# Substitutions in a minibinder against a bacterial Gfo/Idh/MocA family oxidoreductase

An exposed β-strand edge poses a double chemical problem: a partner must match its backbone hydrogen bonds while accommodating the side chains on both faces of the sheet. On this bacterial Gfo/Idh/MocA family oxidoreductase, those side chains mix methionine and aromatic rings with lysine, arginine and glutamate. The structures and binding effects described here are all computed, and none is measured.

Target sequence: MQIAPLTKSDHKDPMRIGLVGCGRVAEFGYLPAFRQAMGVKLAGVVDINQTRCKEVAPEVPAHESIHALINAGRIDALIISTPTRFHVADARCAAEAGLPALVEKPPGLNVGEASAVHALDPSPWIAFNRRFEPGIRKLKEKVPRDGDIHLRLELHYRKAAWKPFDMQDDALLDLGPHLIDLARWLTGSEILWARALSLQERRAEFEIGLERGNATISCSNNTPYRERFEVKCARGRMTGFYKCGGLLPGIVARFQPNRENPLVRPMVAQLEAFGRAVRGRLDGSPLATTADGLAVMSTIEAVRHSGAMGGVSRSVSSTKA

Starting minibinder, 63 residues: GDPFKQTYRFYRANGEFVATIDAELDEYGNIEFFFEDDDPDGDDAVPDYLVDRARELLLEVLQ

This is the structural model for those sequences.
């Protein structure tokens, strides 16, 4: 006699996620991503501006504080999408409650804050969402295990098209974390040194030395949307992924008013990976750790020091805590 | 097939394969390219002109 198996409930019994911060990333990224992601659902929101909660997530319970959301007892994990200056305190709240968390990049304003997040137990994950871009994942599959690797990594966008509230990060802090993280992730290599080539409020260009070679990184937040990721191997092979705008966003929005922001696709994959991590399923996970976050912030510190010293190469500190 | 997704293969004059460029328009109006360049004697600028060429060809189909 065969007994019918009980329905496995992982995908039908989603992880209940609380979202802290209802800014532009929440509105145009996380909310649409939750509509598509499997194995997770949005169960509560928090913002110091309660009107934002109703505007961004009208069908989701709003809470007056992160503590109120946690104390309601209806969540399995937190996503922290507040302004950078609140990341450490918000991540600490999650850790003190024993909750897994995903913290938006950057993990803090500086190395000290990134180190404080790294010291939390449980340790949160860091939302380096470019790891989840399908073209970049395909690129990673083409990177050889051995030999010198030379990278060219670029990310550019118009910050004014995202003109929300108080966003004061320079281009290095705004965009650099993604590109520095990709240099480490694509190569499996630690960063040894950094050298500033040009640092301006809206544009940054720098070089990093890796155990396995180097990367040239360029970013700006005042030019048209463009991404460029190139990997050159020792035998002269070049593999690349490019993305750029073909149609103006306003034109596309007029014809497809319900279309999702291009941020959504990688965020769906990141949410699904986070849901698996909350369930303890970590095998082969591309989720970034706080060690990755600390390495990124240590590299940014070295880039800033190099720029202050006229472009002299600066060692990147070990991330041992 | 799919008019929003094209594959371009590039060869030297002697017939040797150089690169494949996959070009795709996504649902947000952005254009994606993926390429591989198997030309050990080529310079670092080869992907730029090939990517530019693939972009031109894809946009011509879409206009």
């Amino acid at each position: 006699m065969q007994i019918a198996p009980l329905t496995k409930s992982d995908h039908k019994d989603p992880m209940r996620i609380g979202l802290v911060g209802c800014g532009r990333v929440a509105e145009f990224g996380y909310l649409p991503a939750f509509r598509q992601a499997m194995g997770v659902k949005l169960a509560g929101v928090v913002d110091i501006n309660q009107t934002r909660c109703k505007e961004v997530a009208p069908e989701v319970p709003a809470h007056e504080s992160i503590h109120a959301l946690i104390n309601a007892g209806r969540i399995d994990a937190l996503i922290i999408s507040t302004p950078t200056r609140f990341h450490v305190a918000d991540a600490r709240c999650a850790a003190e409650a024993g909750l897994p968390a995903l913290v938006e990049k950057p993990p803090g304003l500086n190395v000290g804050e990134a180190s404080a997040v790294h010291a939390l137990d449980p340790s949160p994950w860091i939302a380096f969402n470019r790891r989840f871009e399908p073209g970049i994942r395909k690129l990673k599959e083409k990177v050889p295990r051995d030999g010198d690797i030379h990278l060219r990594l670029e990310l550019h966008y118009r910050k004014a098209a995202w003109k929300p509230f108080d966003m004061q990060d320079d281009a290095l802090l705004d965009l650099g974390p993604h590109l520095i993280d990709l240099a480490r992730w694509l190569t499996g290599s630690e960063i040894l040194w950094a050298r500033a080539l040009s640092l301006q409020e809206r544009r940054a260009e720098f070089e990093i030395g890796l155990e396995r070679g180097n990367a040239t990184i360029s970013c700006s937040n005042n030019t048209p949307y463009r991404e460029r990721f190139e990997v050159k191997c020792a035998r002269g092979r070049m593999t690349g992924f490019y993305k750029c705008g073909g149609l103006l966003p306003g034109i596309v929005a007029r014809f497809q008013p319900n279309r999702e922001n291009p941020l959504v696709r990688p965020m769906v994959a990141q949410l699904e990976a986070f849901g698996r991590a909350v369930r303890g399923r970590l095998d082969g996970s591309p989720l970034a750790t706080t060690a990755d976050g600390l390495a990124v912030m240590s590299t940014i510190e070295a880039v800033r020091h190099s720029g202050a010293m006229g472009g002299v190469s600066r060692s990147v500190s070990s991330t041992k805590a | 097939g799919d008019p929003f997704k094209q594959t371009y293969r590039f060869y030297r004059a002697n017939g040797e394969f150089v690169a494949t460029i996959d070009a795709e328009l996504d649902e947000y109006g952005n254009i994606e390219f993926f390429f591989e360049d198997d030309d050990p004697d080529g310079d670092d600028a080869v992907p730029d002109y090939l990517v530019d060429r693939a972009r031109e060809l894809l946009l011509e189909v879409l206009q």

The binder's third strand lies along the target's edge, with alternate residues from Gly29 to Asp37 hydrogen bonding to the target backbone between Gly246 and Met238. The binder's helix sits alongside. Each round is compared with the parent sequence, meaning the best design up to that point.

## Round 1: binder positions 31, 34 and 35

With phenylalanine in place of Ile31, alanine in place of Phe34 and isoleucine in place of Phe35, predicted affinity is essentially unchanged. All lie in the pairing strand. Phe31 retains the backbone bond to target Cys244 and the contact with Gly246. Ala34 gives up the ring's packing against target Lys138, Leu139, Thr239 and Phe241, and only grazes Gly240. Ile35 stays against target Met238 and reaches Tyr242. Gains and losses may cancel, but their separate effects are unresolved. The parent sequence is retained.

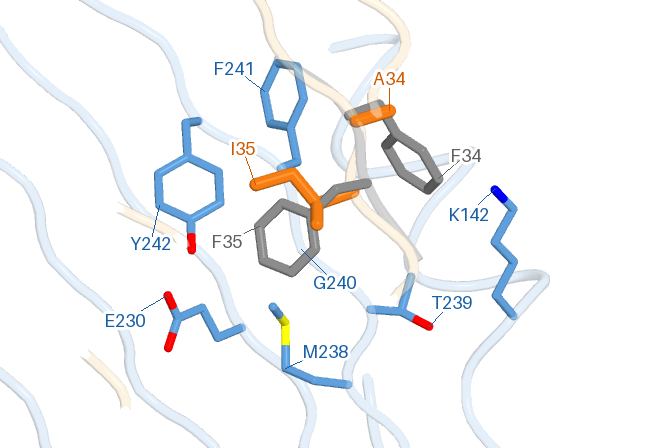
Isoleucine in place of Phe35 and alanine in place of Phe34, with old side chains gray, new ones orange, and target residues including Met238, Phe241 and Tyr242 blue. Dashes in these pictures mark polar contacts in a single prediction; the text counts only contacts that most of the models share.

## Round 2: binder position 35

Leucine in place of Phe35 is predicted to bind better. Both residues touch target Met238 and hydrogen bond to the Gly240 backbone, but leucine trades packing against target Thr239 and Gly240 for contact with Tyr242. A smaller, flexible hydrocarbon may fit more easily between the methionine and tyrosine than a rigid ring does. Leu35 is carried forward.

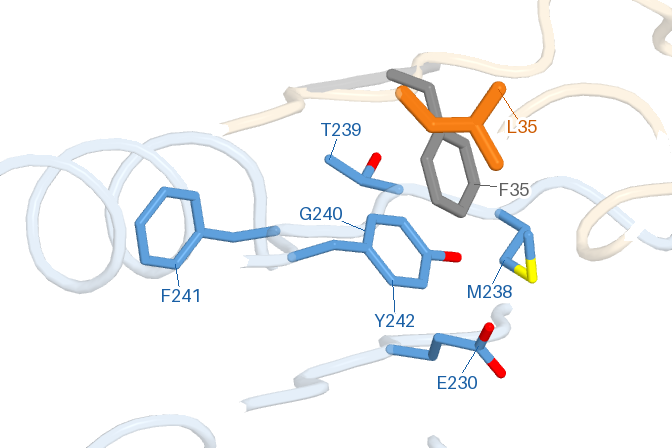
Leucine in place of Phe35, near target Met238, Thr239, Gly240 and Tyr242.

## Round 3: binder position 37

With serine in place of Asp37, computed binding goes up. This residue, at the end of the pairing strand, keeps its backbone bond to target Met238 but no longer packs against it. Nearby, binder Asp39 gains a backbone bond to target Gly236, suggesting that a small, neutral side chain lets the pairing run further. Ser37 joins the parent sequence.

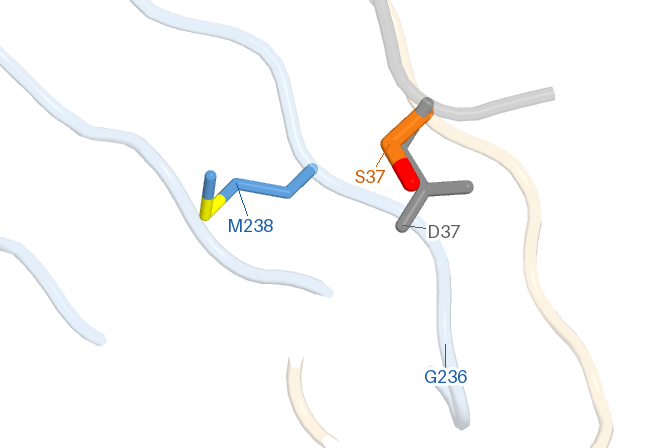
Serine in place of Asp37, beside target Gly236 and Met238.

## Round 4: binder position 44

Phenylalanine in place of Asp44, in the helix, is computed to be unfavorable. The aspartate's salt bridge to target Lys232 disappears, and the ring merely brushes target Met238. Although binder Leu35 gains packing against target Tyr242, the ring in this setting apparently finds too little surface to repay the lost charge pair. The substitution is set aside.

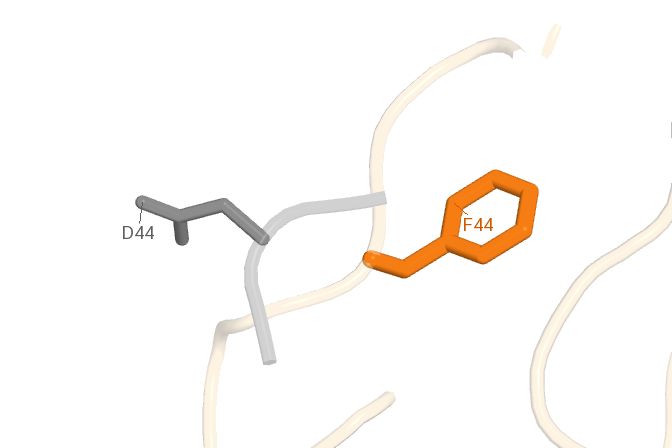
Phenylalanine in place of Asp44, with the old binder superimposed on the new pose and no target residue near enough to draw.

## Round 5: binder positions 28, 34 and 55

A variant with phenylalanine in place of Tyr28, tyrosine in place of Phe34 and histidine in place of Arg55 comes out behind in the prediction. The loop ring at 28 still rests against target Glu260, Asn261, Pro262 and Arg265, and helix position 55 remains marginal to the interface. Tyr34 leaves target Leu139 and Thr239 and meets Gly135, while binder Glu36 gains a hydrogen bond to that threonine. The added hydroxyl may suit this partly nonpolar site poorly, though its effect is not isolated. None of these substitutions is kept.

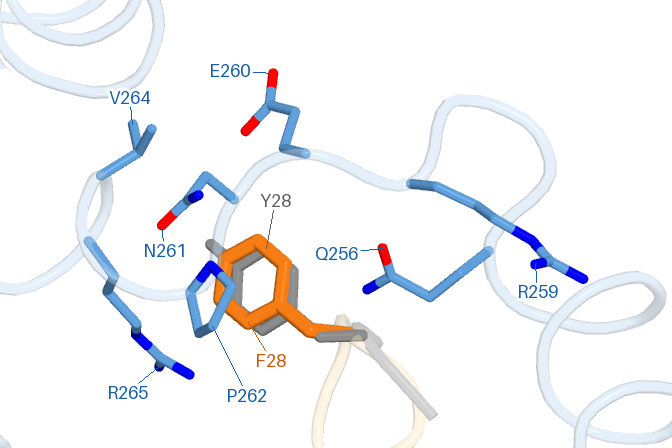
Phenylalanine in place of Tyr28, with target Glu260, Asn261, Pro262 and Arg265.

## Round 6: binder position 59

Isoleucine in place of Leu59 leaves computed binding about level. The helix leucine only skims target Leu247, and isoleucine makes no lasting contact, so there is probably little at stake in the change of branching. Leu59 stays.

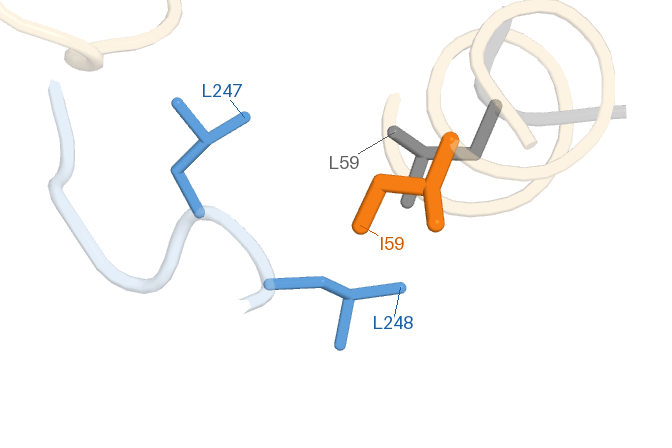
Isoleucine in place of Leu59, near target Leu247 and Leu248.

## Round 7: binder position 48

With leucine in place of Asp48, predicted affinity rises. This helix position exchanges a salt bridge to target Arg228 for packing against Arg228 and Tyr242. In the starting complex the aspartate also lies near target Glu230, so removing its charge may relieve repulsion, as well as the cost of stripping water from a carboxylate. Leu48 is carried forward.

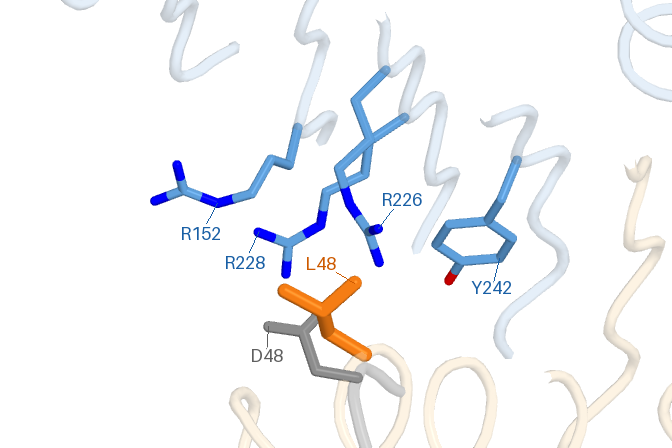
Leucine in place of Asp48, with target Arg152, Arg226, Arg228 and Tyr242.

## Round 8: binder positions 4 and 33

Arginine in place of Phe4, together with glutamine in place of Phe33, comes out ahead in the prediction. Loop position 4 has no persistent target contact in either form. In the strand, Gln33 preserves both the backbone bond and the packing that phenylalanine makes with target Tyr242. The contacts do not explain the gain, and neither substitution can be credited alone. Both enter the parent sequence.

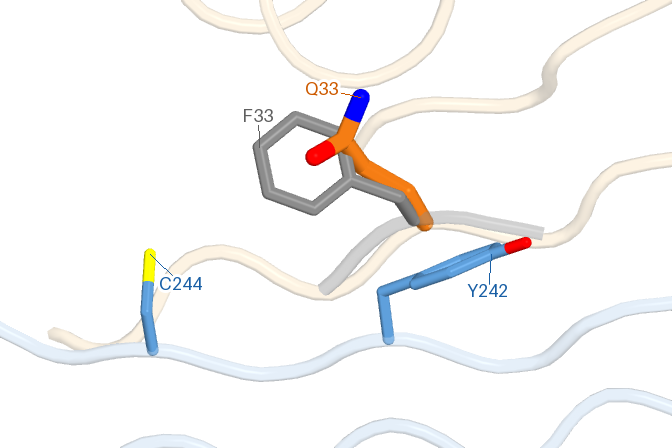
Glutamine in place of Phe33, beside target Tyr242 and Cys244.

## Round 9: binder positions 34 and 62

With histidine in place of Phe34 and methionine in place of Leu62, computed binding goes down. Position 62, near the helix end, stays off the interface. His34 behaves much like the earlier tyrosine, keeping target Lys138 and Phe241, gaining Gly135, and losing Leu139 and Thr239. The repeated pattern suggests that polar rings fit poorly here. Lost packing alone is a weaker explanation, since the alanine variant of round 1 holds level, and all these comparisons include other substitutions. The parent sequence stands.

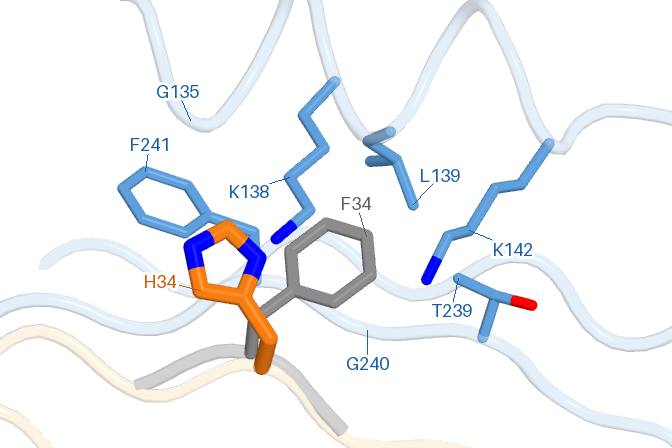
Histidine in place of Phe34, among target Gly135, Lys138, Leu139, Thr239 and Phe241.

## Round 10: binder positions 27 and 35

Given valine in place of Glu27 and lysine in place of Leu35, predicted affinity falls sharply. Loop residue 27 loses its salt bridge to target Arg265, and valine makes only glancing contact with target Gln256. Lys35 keeps the backbone bond to target Gly240 but brings a charged side chain against Met238 and Tyr242. Binder Asp39 also loses its bond to target Gly236, and binder Pro47 its contact with target Met238. The broken charge pair, a partly buried lysine, or both could be responsible. Neither substitution is retained.

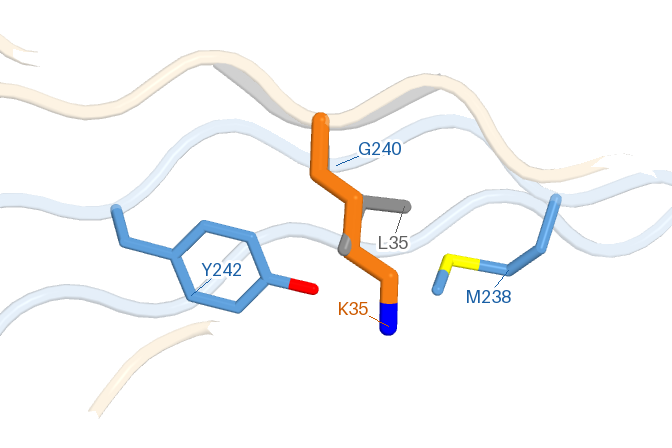
Lysine in place of Leu35, with target Met238, Gly240 and Tyr242.

## Round 11: binder position 48

Threonine in place of Leu48 is predicted to bind about equally well. A hydrogen bond to target Arg228 replaces leucine's packing against it. That such different neutral residues perform alike suggests the gain in round 7 owes more to removing aspartate than to adding hydrocarbon. The parent sequence keeps Leu48.

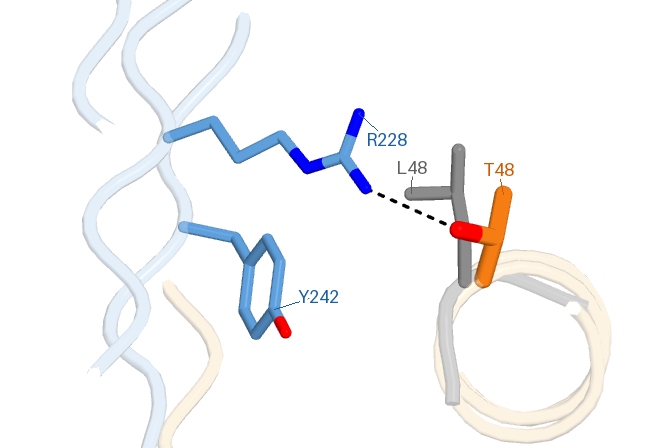
Threonine in place of Leu48, beside target Arg228 and Tyr242.

## Round 12: binder position 25

Tryptophan in place of Leu25, in the second strand, is predicted to bind worse. Leucine has no stable target contact, whereas the indole reaches target Gly246. That added contact does not account for the decline, although the bulky ring might disturb the adjacent strand pairing. Leu25 remains.

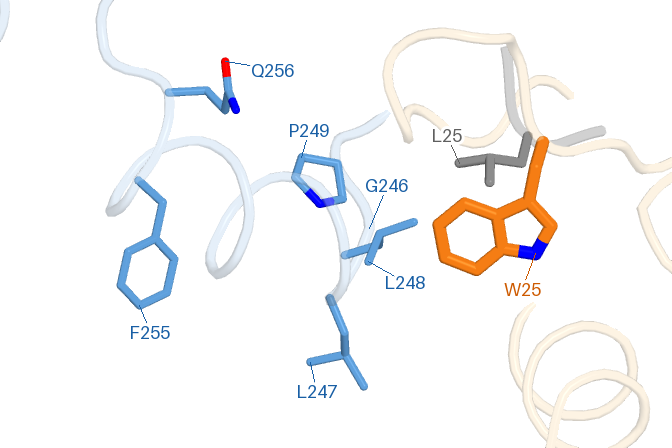
Tryptophan in place of Leu25, near target Gly246, Leu247, Phe255 and Gln256.

## Round 13: binder positions 42, 44 and 47

The combination of valine in place of Gly42, phenylalanine in place of Asp44 and alanine in place of Pro47 is computed to be favorable. Position 44 again gives up its salt bridge, but the ring now nestles among target His150, Leu151, Arg152, Glu230, Lys232 and Met238, and the residue makes a backbone hydrogen bond with target Arg228. In the loop, previously out of contact at this position, Val42 touches target Met238 and forms a backbone hydrogen bond with Lys232. Ala47 keeps proline's contact with target Met238, while binder Asp39 loses its bond to target Gly236.

Since Phe44 alone comes out behind in round 4, its value appears to depend on context. Replacing glycine and proline may reshape the backbone so that the ring can reach the sheet, though the parent sequence has also changed since then. All three substitutions are carried forward.

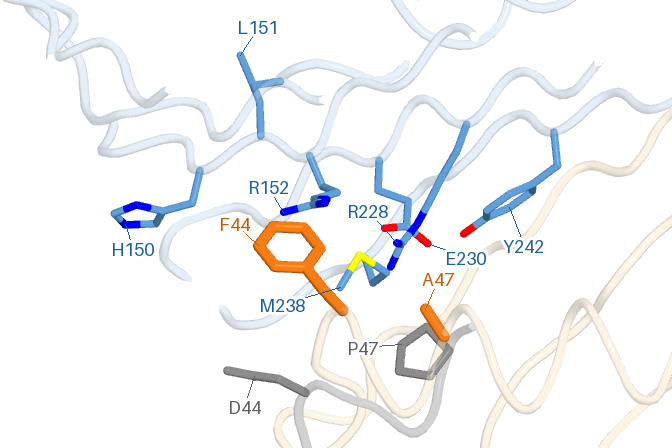
Phenylalanine in place of Asp44 and alanine in place of Pro47, with the old binder superimposed on the new pose, near target His150, Arg152, Glu230 and Met238.

## Round 14: binder positions 30 and 33

With aspartate in place of Asn30 and methionine in place of Gln33, predicted affinity holds roughly steady. In the pairing strand, Asp30 still lies against target Tyr225 and Lys243 but loses Cys244. Met33 engages target Tyr242 as glutamine does. Binder Ile31 gains contact with target Gly246, and binder Asp26 loses a hydrogen bond to target Gln256. These small shifts may offset each other, and the parent sequence is unchanged.

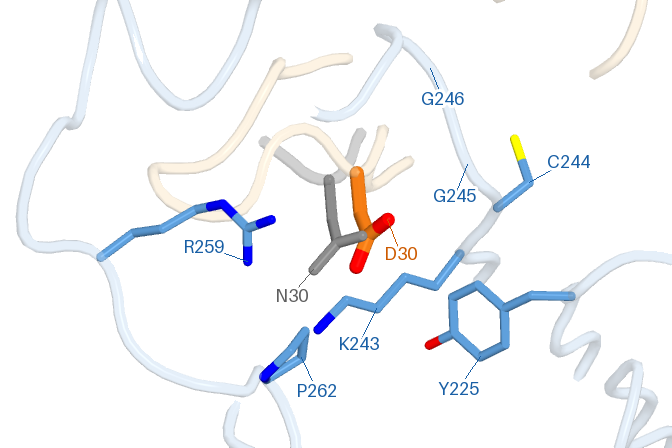
Aspartate in place of Asn30, with target Tyr225, Lys243 and Cys244.

## The best design and what the target favors

The design from round 13 ranks highest and is predicted to bind far better than the start, with a confidently modelled interface. It carries Arg4, Gln33, Leu35, Ser37, Val42, Phe44, Ala47 and Leu48.

Final sequence: GDPRKQTYRFYRANGEFVATIDAELDEYGNIEQFLESDDPDVDFAVALYLVDRARELLLEVLQ

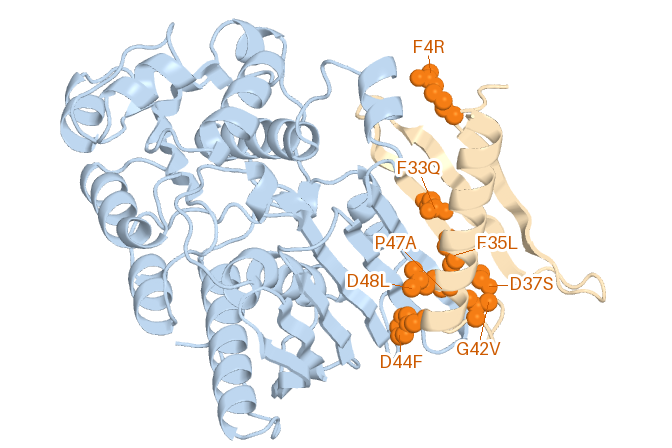
The whole final complex, with the target pale blue, the binder pale orange, and side chains that differ from the start as orange spheres.

The predictions favor a binder that extends the target's sheet through the backbone at positions 29, 31, 33, 35 and 37, with leucine at 35 and a small, neutral serine at 37. On one face, binder Phe34 covers target Leu139 and Phe241. On the other, the predictions favor an uncharged residue at 48 beside target Arg228, and phenylalanine at 44 when accompanied by Val42 and Ala47. Acidic binder residues 26, 27, 32, 36 and 38 border this core and pair with the target's Lys142, Arg237, Lys243 and Arg265, although none is tested alone.

The predictions disfavor tryptophan at 25 and trading the salt bridge at 44 for a ring that cannot pack. With less certainty, because the evidence comes from combined substitutions, they also argue against polar rings at 34, a positive charge at 35 and removal of the acid at 27.